Substitutions in a nanobody against an anti-sigma factor antagonist

The target is an anti-sigma factor antagonist from Sporomusaceae.

Target sequence: MEVNKVGEITVVTILTRVDANSAKAVETKMSELLSGGTKKIVCNFSQNEYISSAGLRVFLSVLKTMRKSGGSIALCSLRPQVSEVFDMAGFIPLFTICDTADEAIQQLS

Starting nanobody, numbered sequentially: QVQLQESGGGLVQAGGSLRLSCAASGGTSSLKMMAWFRQAPGKAREFAAGIDLAIEYLDYEDSVKGRFTISRDNAKNTMYLQMNSLKPEDTAVYYCAATGTLDIDLWDRESGYDYWGKGTQVTVSS

Structure prediction before any mutation:
């Protein structure tokens, strides 16, 4: 999972598949970023083709942590099938969701 | 109207276990969140554990993590709270709560829930 910085914003490129096996790796990486003091995160879903309920729980946990700490998270480039999974879970109105990483970076700036 | 009925409370010695049940009826397909709150004598009603009904995201108040486990039986519209390693400070009336609104900022707050049971007493003796 790649991590890059743009100014004060941390951009994380999400794995192609976030399933029950890989959701733990995503959780661990996000926890490391948050404990390290990261306040602004963009999650780039451009390469993500699949997310399980375990993966959704990780992102919900991250959102909750960010809101308690005063940080911000935005998601971007969700493919239609992944966007539908978020929608079915009722998560679309919970997250800031943008079409592109540049738009998400702008939103958090 | 959604109705919630708690059961399973009682008297238990410290270190013991209890399992609470919350049976939901009436309009339950609209529910998004369910939770357990508790009210100790002379204190405000406070969040203990909650569950998002779509993906079963579980959340626990820090003092109960590792000791309490929330679960659900979808076929029976029943939520459970397994309480292990009980302490005297766990003595409280335990309330089941539910809402049809998914609001992550309010789900650990009393104001986030529209429907409430009448409560069940849990008493933990030392």
């Amino acid at each position: 999972m790649e991590v890059n910085k743009v100014g004060e914003i941390t951009v994380v490129t999400i794995l192609t598949r976030v399933d029950a096996n890989s959701a733990k790796a995503v959780e661990t990486k996000m926890s490391e970023l948050l404990s390290g003091g990261t306040k602004k995160i963009v999650c780039n879903f451009s390469q993500n083709e699949y997310i399980s309920s375990a993966g959704l729980r990780v992102f919900l946990s991250v959102l909750k942590t960010m809101r308690k700490s005063g940080g911000s998270i935005a998601l971007c480039s969700l493919r239609p099938q992944v966007s539908e999974v978020f929608d079915m879970a009722g998560f679309i109105p919970l997250f800031t969701i943008c079409d592109t990483a540049d738009e998400a970076i702008q939103q958090l700036s | 109207q959604v109705q919630l009925q708690e059961s399973g409370g009682g008297l238990v010695q410290a270190g013991g276990s209890l399992r609470l049940s919350c049976a939901a009826s009436g309009g339950t397909s609209s529910l998004k969140m369910m939770a357990w709150f508790r009210q100790a004598p002379g204190k405000a009603r406070e969040f203990a554990a909650g569950i998002d009904l779509a993906i079963e995201y579980l959340d626990y108040e820090d003092s109960v993590k590792g000791r309490f486990t929330i679960s659900r039986d979808n076929a029976k519209n029943t939520m459970y709270l397994q309480m292990n390693s009980l302490k005297p400070e766990d003595t409280a009336v335990y309330y089941c709560a539910a809402t049809g609104t998914l609001d992550i900022d309010l789900w650990d707050r009393e104001s986030g829930y529209d429907y409430w049971g009448k409560g069940t007493q849990v008493t933990v003796s030392s």

Every structure and binding outcome here is computed rather than measured.

Is binding to the target enhanced by the nanobody's Ile55Leu and Glu56Met variant?

Prediction: No, diminished. In the starting CDR2, Ile55 rests against target Leu56, Arg57 and Phe91, and its backbone hydrogen-bonds to Arg57, which Glu56 only grazes. The variant cannot be placed reliably. Leucine's different branching may fit poorly, but either substitution could be responsible. The starting design remains the current lead.

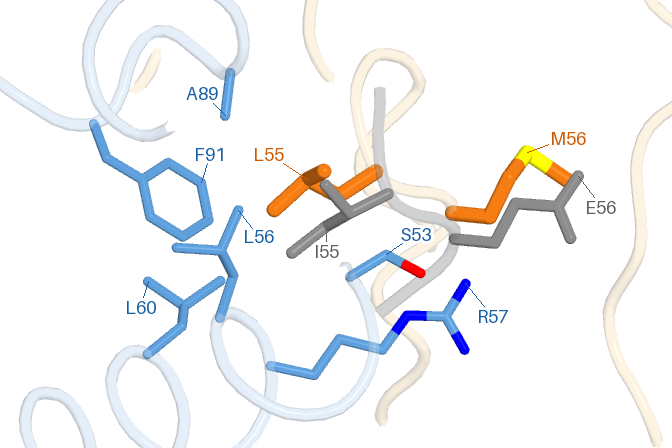
Ile55Leu and Glu56Met near target Leu56, Arg57 and Phe91, with old side chains gray, new ones orange and target residues blue. Dashes in these pictures mark polar contacts in a single prediction; the text counts only contacts that most of the models share.

Following Glu56Asp, how does the binder compare with the current lead?

Prediction: It binds comparably. Both acids make only marginal contact with target Arg57, so shortening the side chain probably costs little. The lead stays.

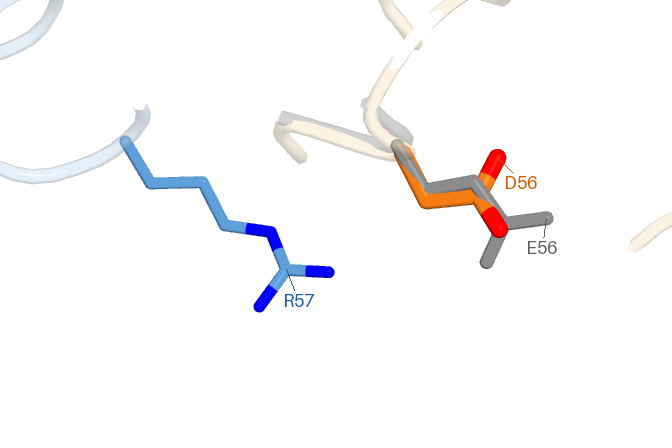
Glu56Asp beside target Arg57.

Is the Ile104Val variant, in CDR3, expected to keep, gain or lose binding?

Prediction: Likely to gain binding. Ile104 lies against target Leu60, Leu63, Lys64 and Arg67, whereas valine, one carbon smaller, keeps Leu63 and Arg67. It may ease crowding against this helix, though fewer contacts do not themselves explain a gain. Ile104Val is carried forward.

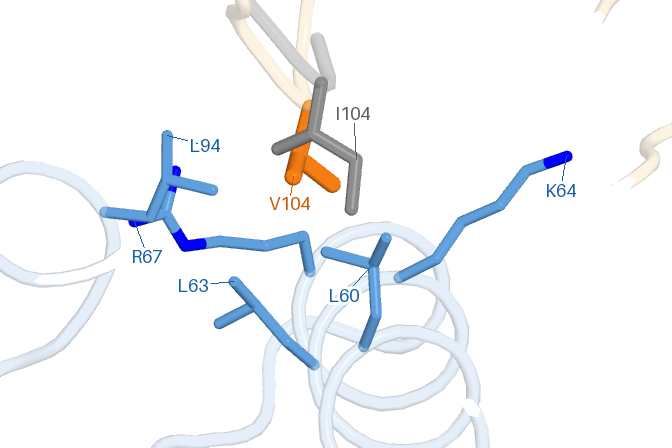
Ile104Val with target Leu60, Leu63, Lys64 and Arg67.

Does Trp107Tyr improve complementarity at the interface?

Prediction: No, binding worsens greatly. The binder's Trp107 covers target Leu60 and Lys64, and with tyrosine no dependable complex emerges. A smaller ring bearing a hydroxyl is probably a poor replacement for the broad indole on this surface. Tryptophan stays.

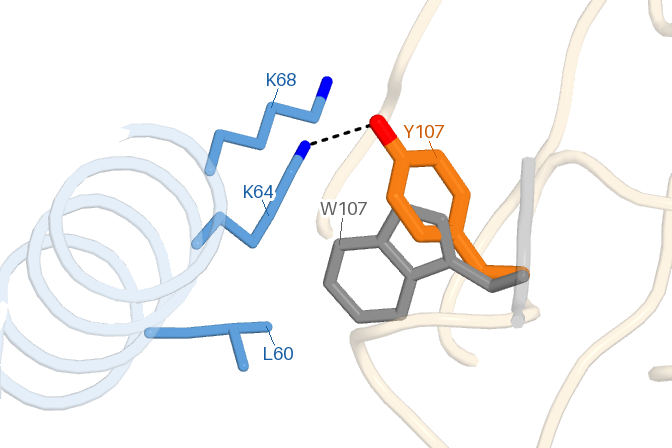
Trp107Tyr with target Leu60, Lys64 and Lys68.

Is the effect of Asp59Trp on affinity enhancing, neutral or detrimental?

Prediction: Strongly detrimental. Asp59, in CDR2, forms a salt bridge with target Lys64, while the variant's position on the target is uncertain. Tryptophan removes the negative charge and adds bulk, and either could hurt. The lead is unchanged.

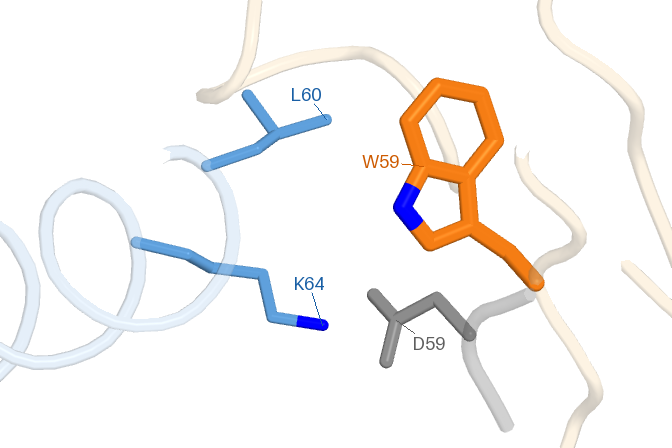
Asp59Trp near target Leu60 and Lys64.

Do Gly100Glu and Asp105Phe make this binder stickier?

Prediction: No, far less sticky. In CDR3, Gly100 has no consistent target contact, while Asp105 lies against target Arg67 and pairs with its charge. The variant yields no trustworthy binding arrangement. Losing the salt bridge may matter, but so may replacing a flexible glycine with a charged residue. Neither substitution is kept.

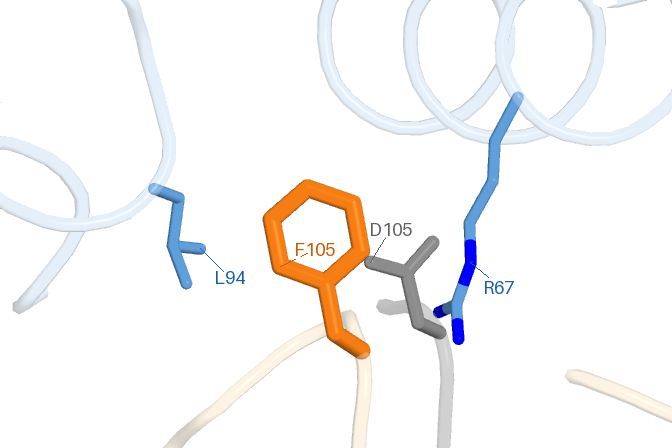
Asp105Phe near target Arg67 and Leu94.

Is binding enhanced by the Asp52Val variant?

Prediction: Yes, enhanced. Asp52, in CDR2, makes no lasting contact, whereas valine reaches target Leu60. A nonpolar side chain plausibly suits that leucine better than a carboxylate, which is costly to shield from water. Although binder Ala54 loses contact with target Ala89, this design becomes the current lead.

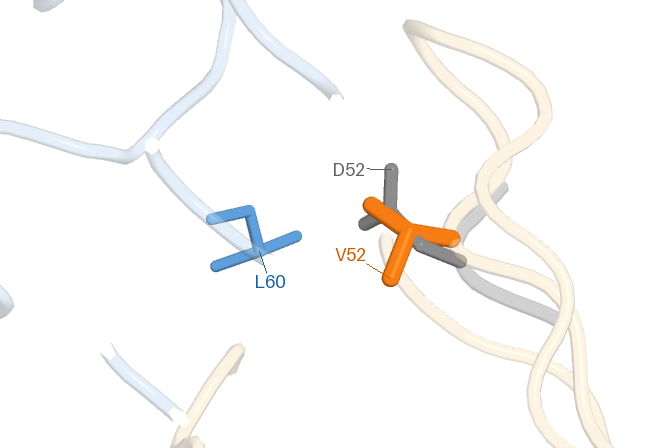
Asp52Val beside target Leu60.

Following Glu56Asp on this new background, how does the binder compare with the current lead?

Prediction: It binds comparably. Either acid again just brushes target Arg57. Binder Ala54 regains target Ala89 without evident benefit, and the substitution is not adopted.

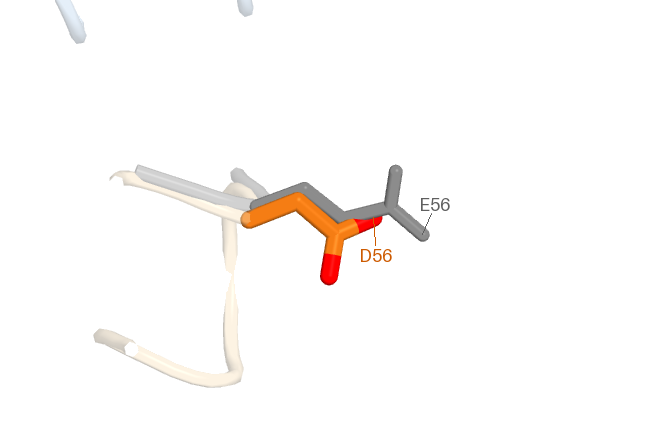
Glu56Asp, with no target residue near enough to be drawn.

Is the variant combining Met33Ala and Glu56Asp expected to keep, gain or lose binding?

Prediction: Likely to lose binding. Position 33, in CDR1, has no regular target contact with either side chain, and position 56 remains marginal. However, binder Trp107 loses its hold on target Leu60 and Lys64. Since Glu56Asp alone is neutral, an indirect effect of Met33Ala, or of the pairing, seems likely. The lead stays.

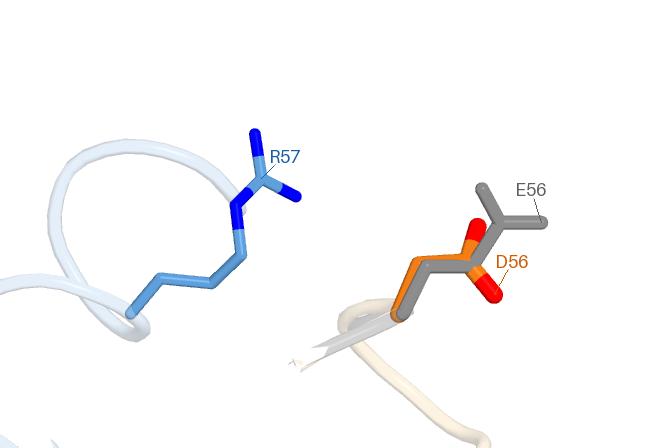
Glu56Asp near target Arg57.

Do Val104Asp and Trp107Phe improve complementarity?

Prediction: No, binding worsens greatly. Val104 contacts target Leu63, Lys64 and Arg67, but aspartate keeps only Arg67, adding a hydrogen bond from its backbone. Phe107 scarcely reaches Lys64 and gives up the tryptophan's contact with Leu60. Binder Asp105 also loses its salt bridge to Arg67. New contacts, from binder Leu102 to target Gly90 and binder Leu106 to target Leu60 and Lys64, do not compensate. The result echoes Trp107Tyr, although Val104Asp may share the blame. Both are discarded.

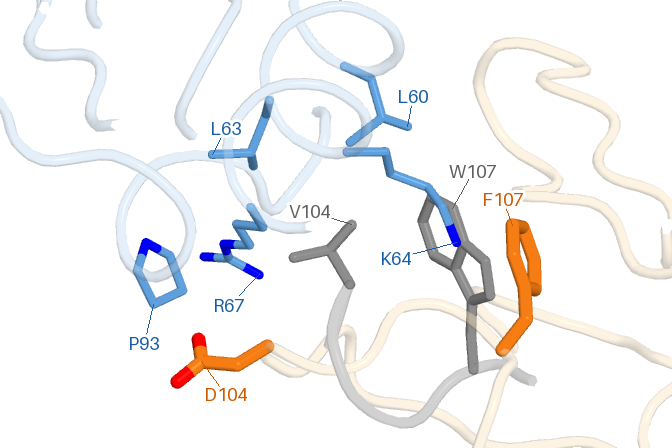
Val104Asp and Trp107Phe with target Leu60, Leu63, Lys64 and Arg67.

Is the effect of Met33Ala with Leu106Gly on affinity enhancing, neutral or detrimental?

Prediction: Enhancing. Neither original residue touches the target consistently, nor does Ala33, and Gly106 only skims target Arg67 and Leu94. The larger changes lie elsewhere. Binder Val52 gains target Phe91, Ala54 regains Ala89, and framework Asp62 forms a salt bridge with Lys68. Meanwhile, Val104 loses its packing against target Leu63 and Arg67, and Asp105 loses its salt bridge. Smaller side chains and a more flexible CDR3 may let the binder settle differently, though neither substitution can be credited alone. Both are carried forward.

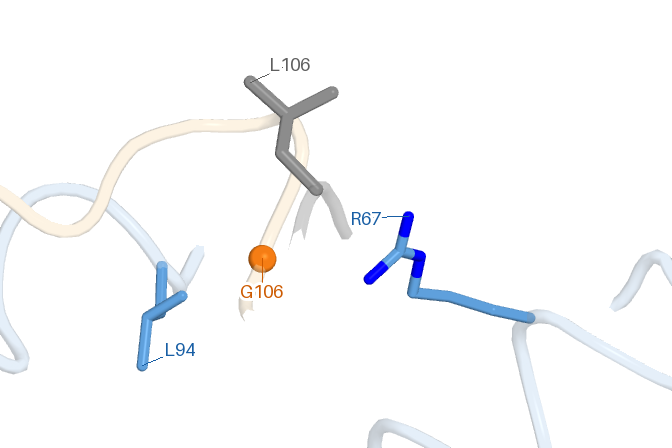
Leu106Gly near target Arg67 and Leu94, with the old binder superimposed on the new pose.

Do Glu56Trp and Val104Gln make this binder stickier?

Prediction: Yes, stickier. Where Glu56 grazes target Arg57, Trp56 hydrogen-bonds to it through the backbone. Val104 now only brushes target Arg67 and Pro93, whereas the longer, polar glutamine forms a hydrogen bond with Thr96. These bonds may outweigh the lost contact between binder Trp107 and target Leu63, but their contributions cannot be separated. The pair joins the current lead.

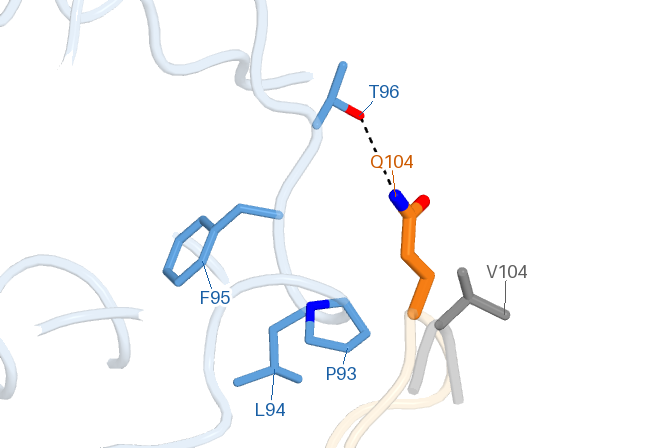
Val104Gln with target Pro93, Leu94 and Thr96.

Is binding enhanced by the Ile55Val variant?

Prediction: Yes, enhanced. Valine retains isoleucine's contacts with target Ser53, Leu56, Arg57 and Phe91, including the backbone hydrogen bond, and gives up Leu60. Binder Tyr57 gains target Ser61 and Trp107 recovers Leu63, while Gln104 loses its bond to Thr96. Unlike the leucine tried earlier, valine keeps isoleucine's branching next to the backbone, and its smaller size may allow closer seating. Ile55Val is kept.

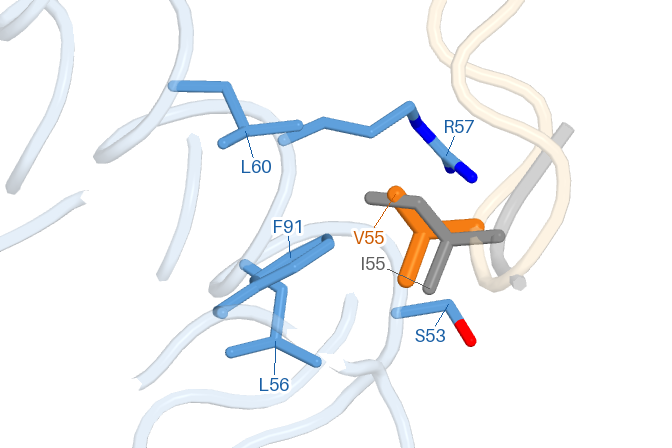
Ile55Val among target Ser53, Leu56, Arg57, Leu60 and Phe91.

Following Lys32Ser, how does the binder compare with the current lead?

Prediction: It binds comparably. Lys32, in CDR1, hydrogen-bonds to the backbone of target Met88, and the shorter serine makes no persistent contact. That bond apparently contributes little, perhaps because water can replace it. The lead retains lysine.

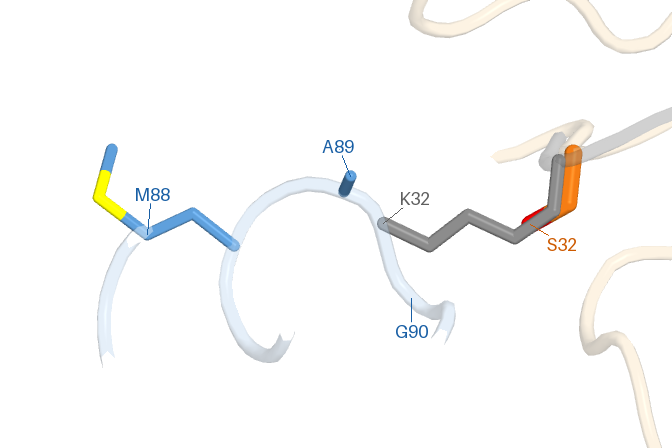
Lys32Ser near target Met88, Ala89 and Gly90.

Is the Asp103Trp variant expected to keep, gain or lose binding?

Prediction: Likely to keep it. Asp103, in CDR3, lightly touches target Pro93 and Leu94, while tryptophan rests on Pro93. Binder Leu102 gains a backbone-to-backbone hydrogen bond with target Leu94, but binder Asp108 loses its salt bridge to Lys64. These changes may cancel, and the lead stays.

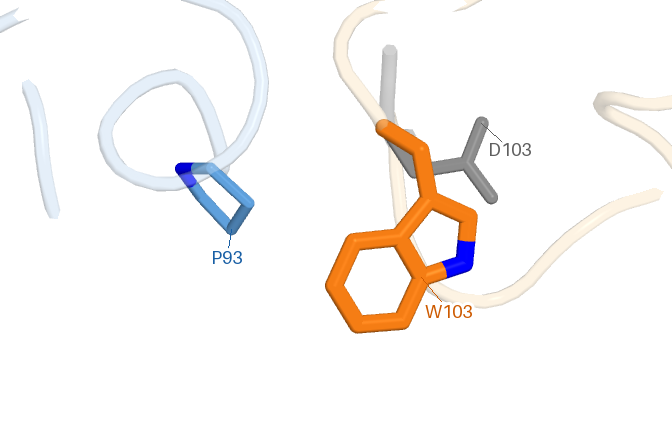
Asp103Trp beside target Pro93.

Does Asp59Gln improve complementarity?

Prediction: No, binding worsens greatly. Glutamine still lies against target Lys64 but cannot form aspartate's salt bridge. The bridges from binder Asp108 to Lys64 and Asp62 to Lys68 also disappear, as does Trp107's contact with Leu63, while Gln104 gains target Leu94. Together with Asp59Trp, this suggests that the negative charge matters here. Aspartate stays.

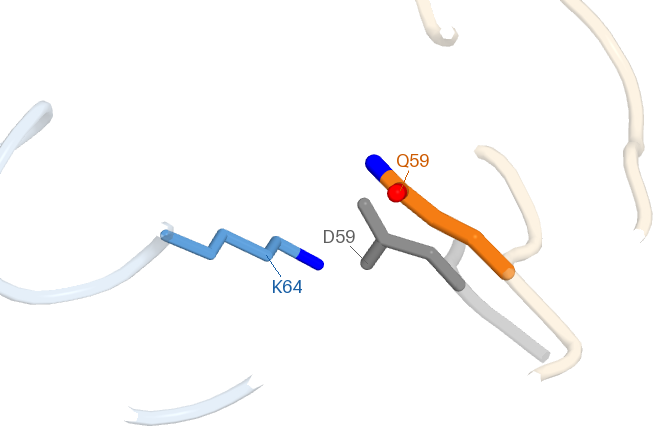
Asp59Gln beside target Lys64.

The best design overall carries Met33Ala, Asp52Val, Ile55Val, Glu56Trp, Ile104Gln and Leu106Gly. It is predicted to bind far better than the starting nanobody, with a confidently modelled interface.

Final sequence: QVQLQESGGGLVQAGGSLRLSCAASGGTSSLKAMAWFRQAPGKAREFAAGIVLAVWYLDYEDSVKGRFTISRDNAKNTMYLQMNSLKPEDTAVYYCAATGTLDQDGWDRESGYDYWGKGTQVTVSS

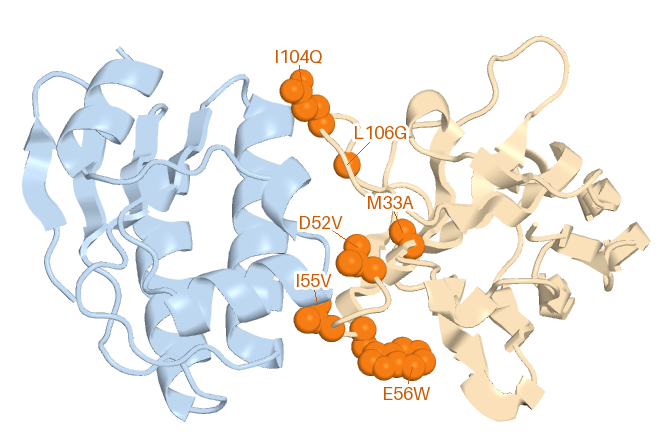
The whole final complex, with the target pale blue, the binder pale orange and side chains that differ from the start as orange spheres.

For this target, the predictions favor nonpolar side chains over its largely helical hydrophobic patch. Compact valines at binder positions 52 and 55 together cover target Leu56, Leu60 and Phe91, with the backbone at 55 bonded to Arg57. Binder Trp107 spans target Leu60, Leu63, Lys64 and Leu94. Ala54, Tyr57 and Leu102 complete the packing, though they are never varied.

The predictions also favor acids facing the target's lysines: Asp59 above all, joined by Asp108 at Lys64 and Asp62 at Lys68. Binder positions 32, 56 and 103 appear more tolerant. They argue against removing the charge at 59, shrinking the aromatic ring at 107, or adding bulk simply to make more contacts.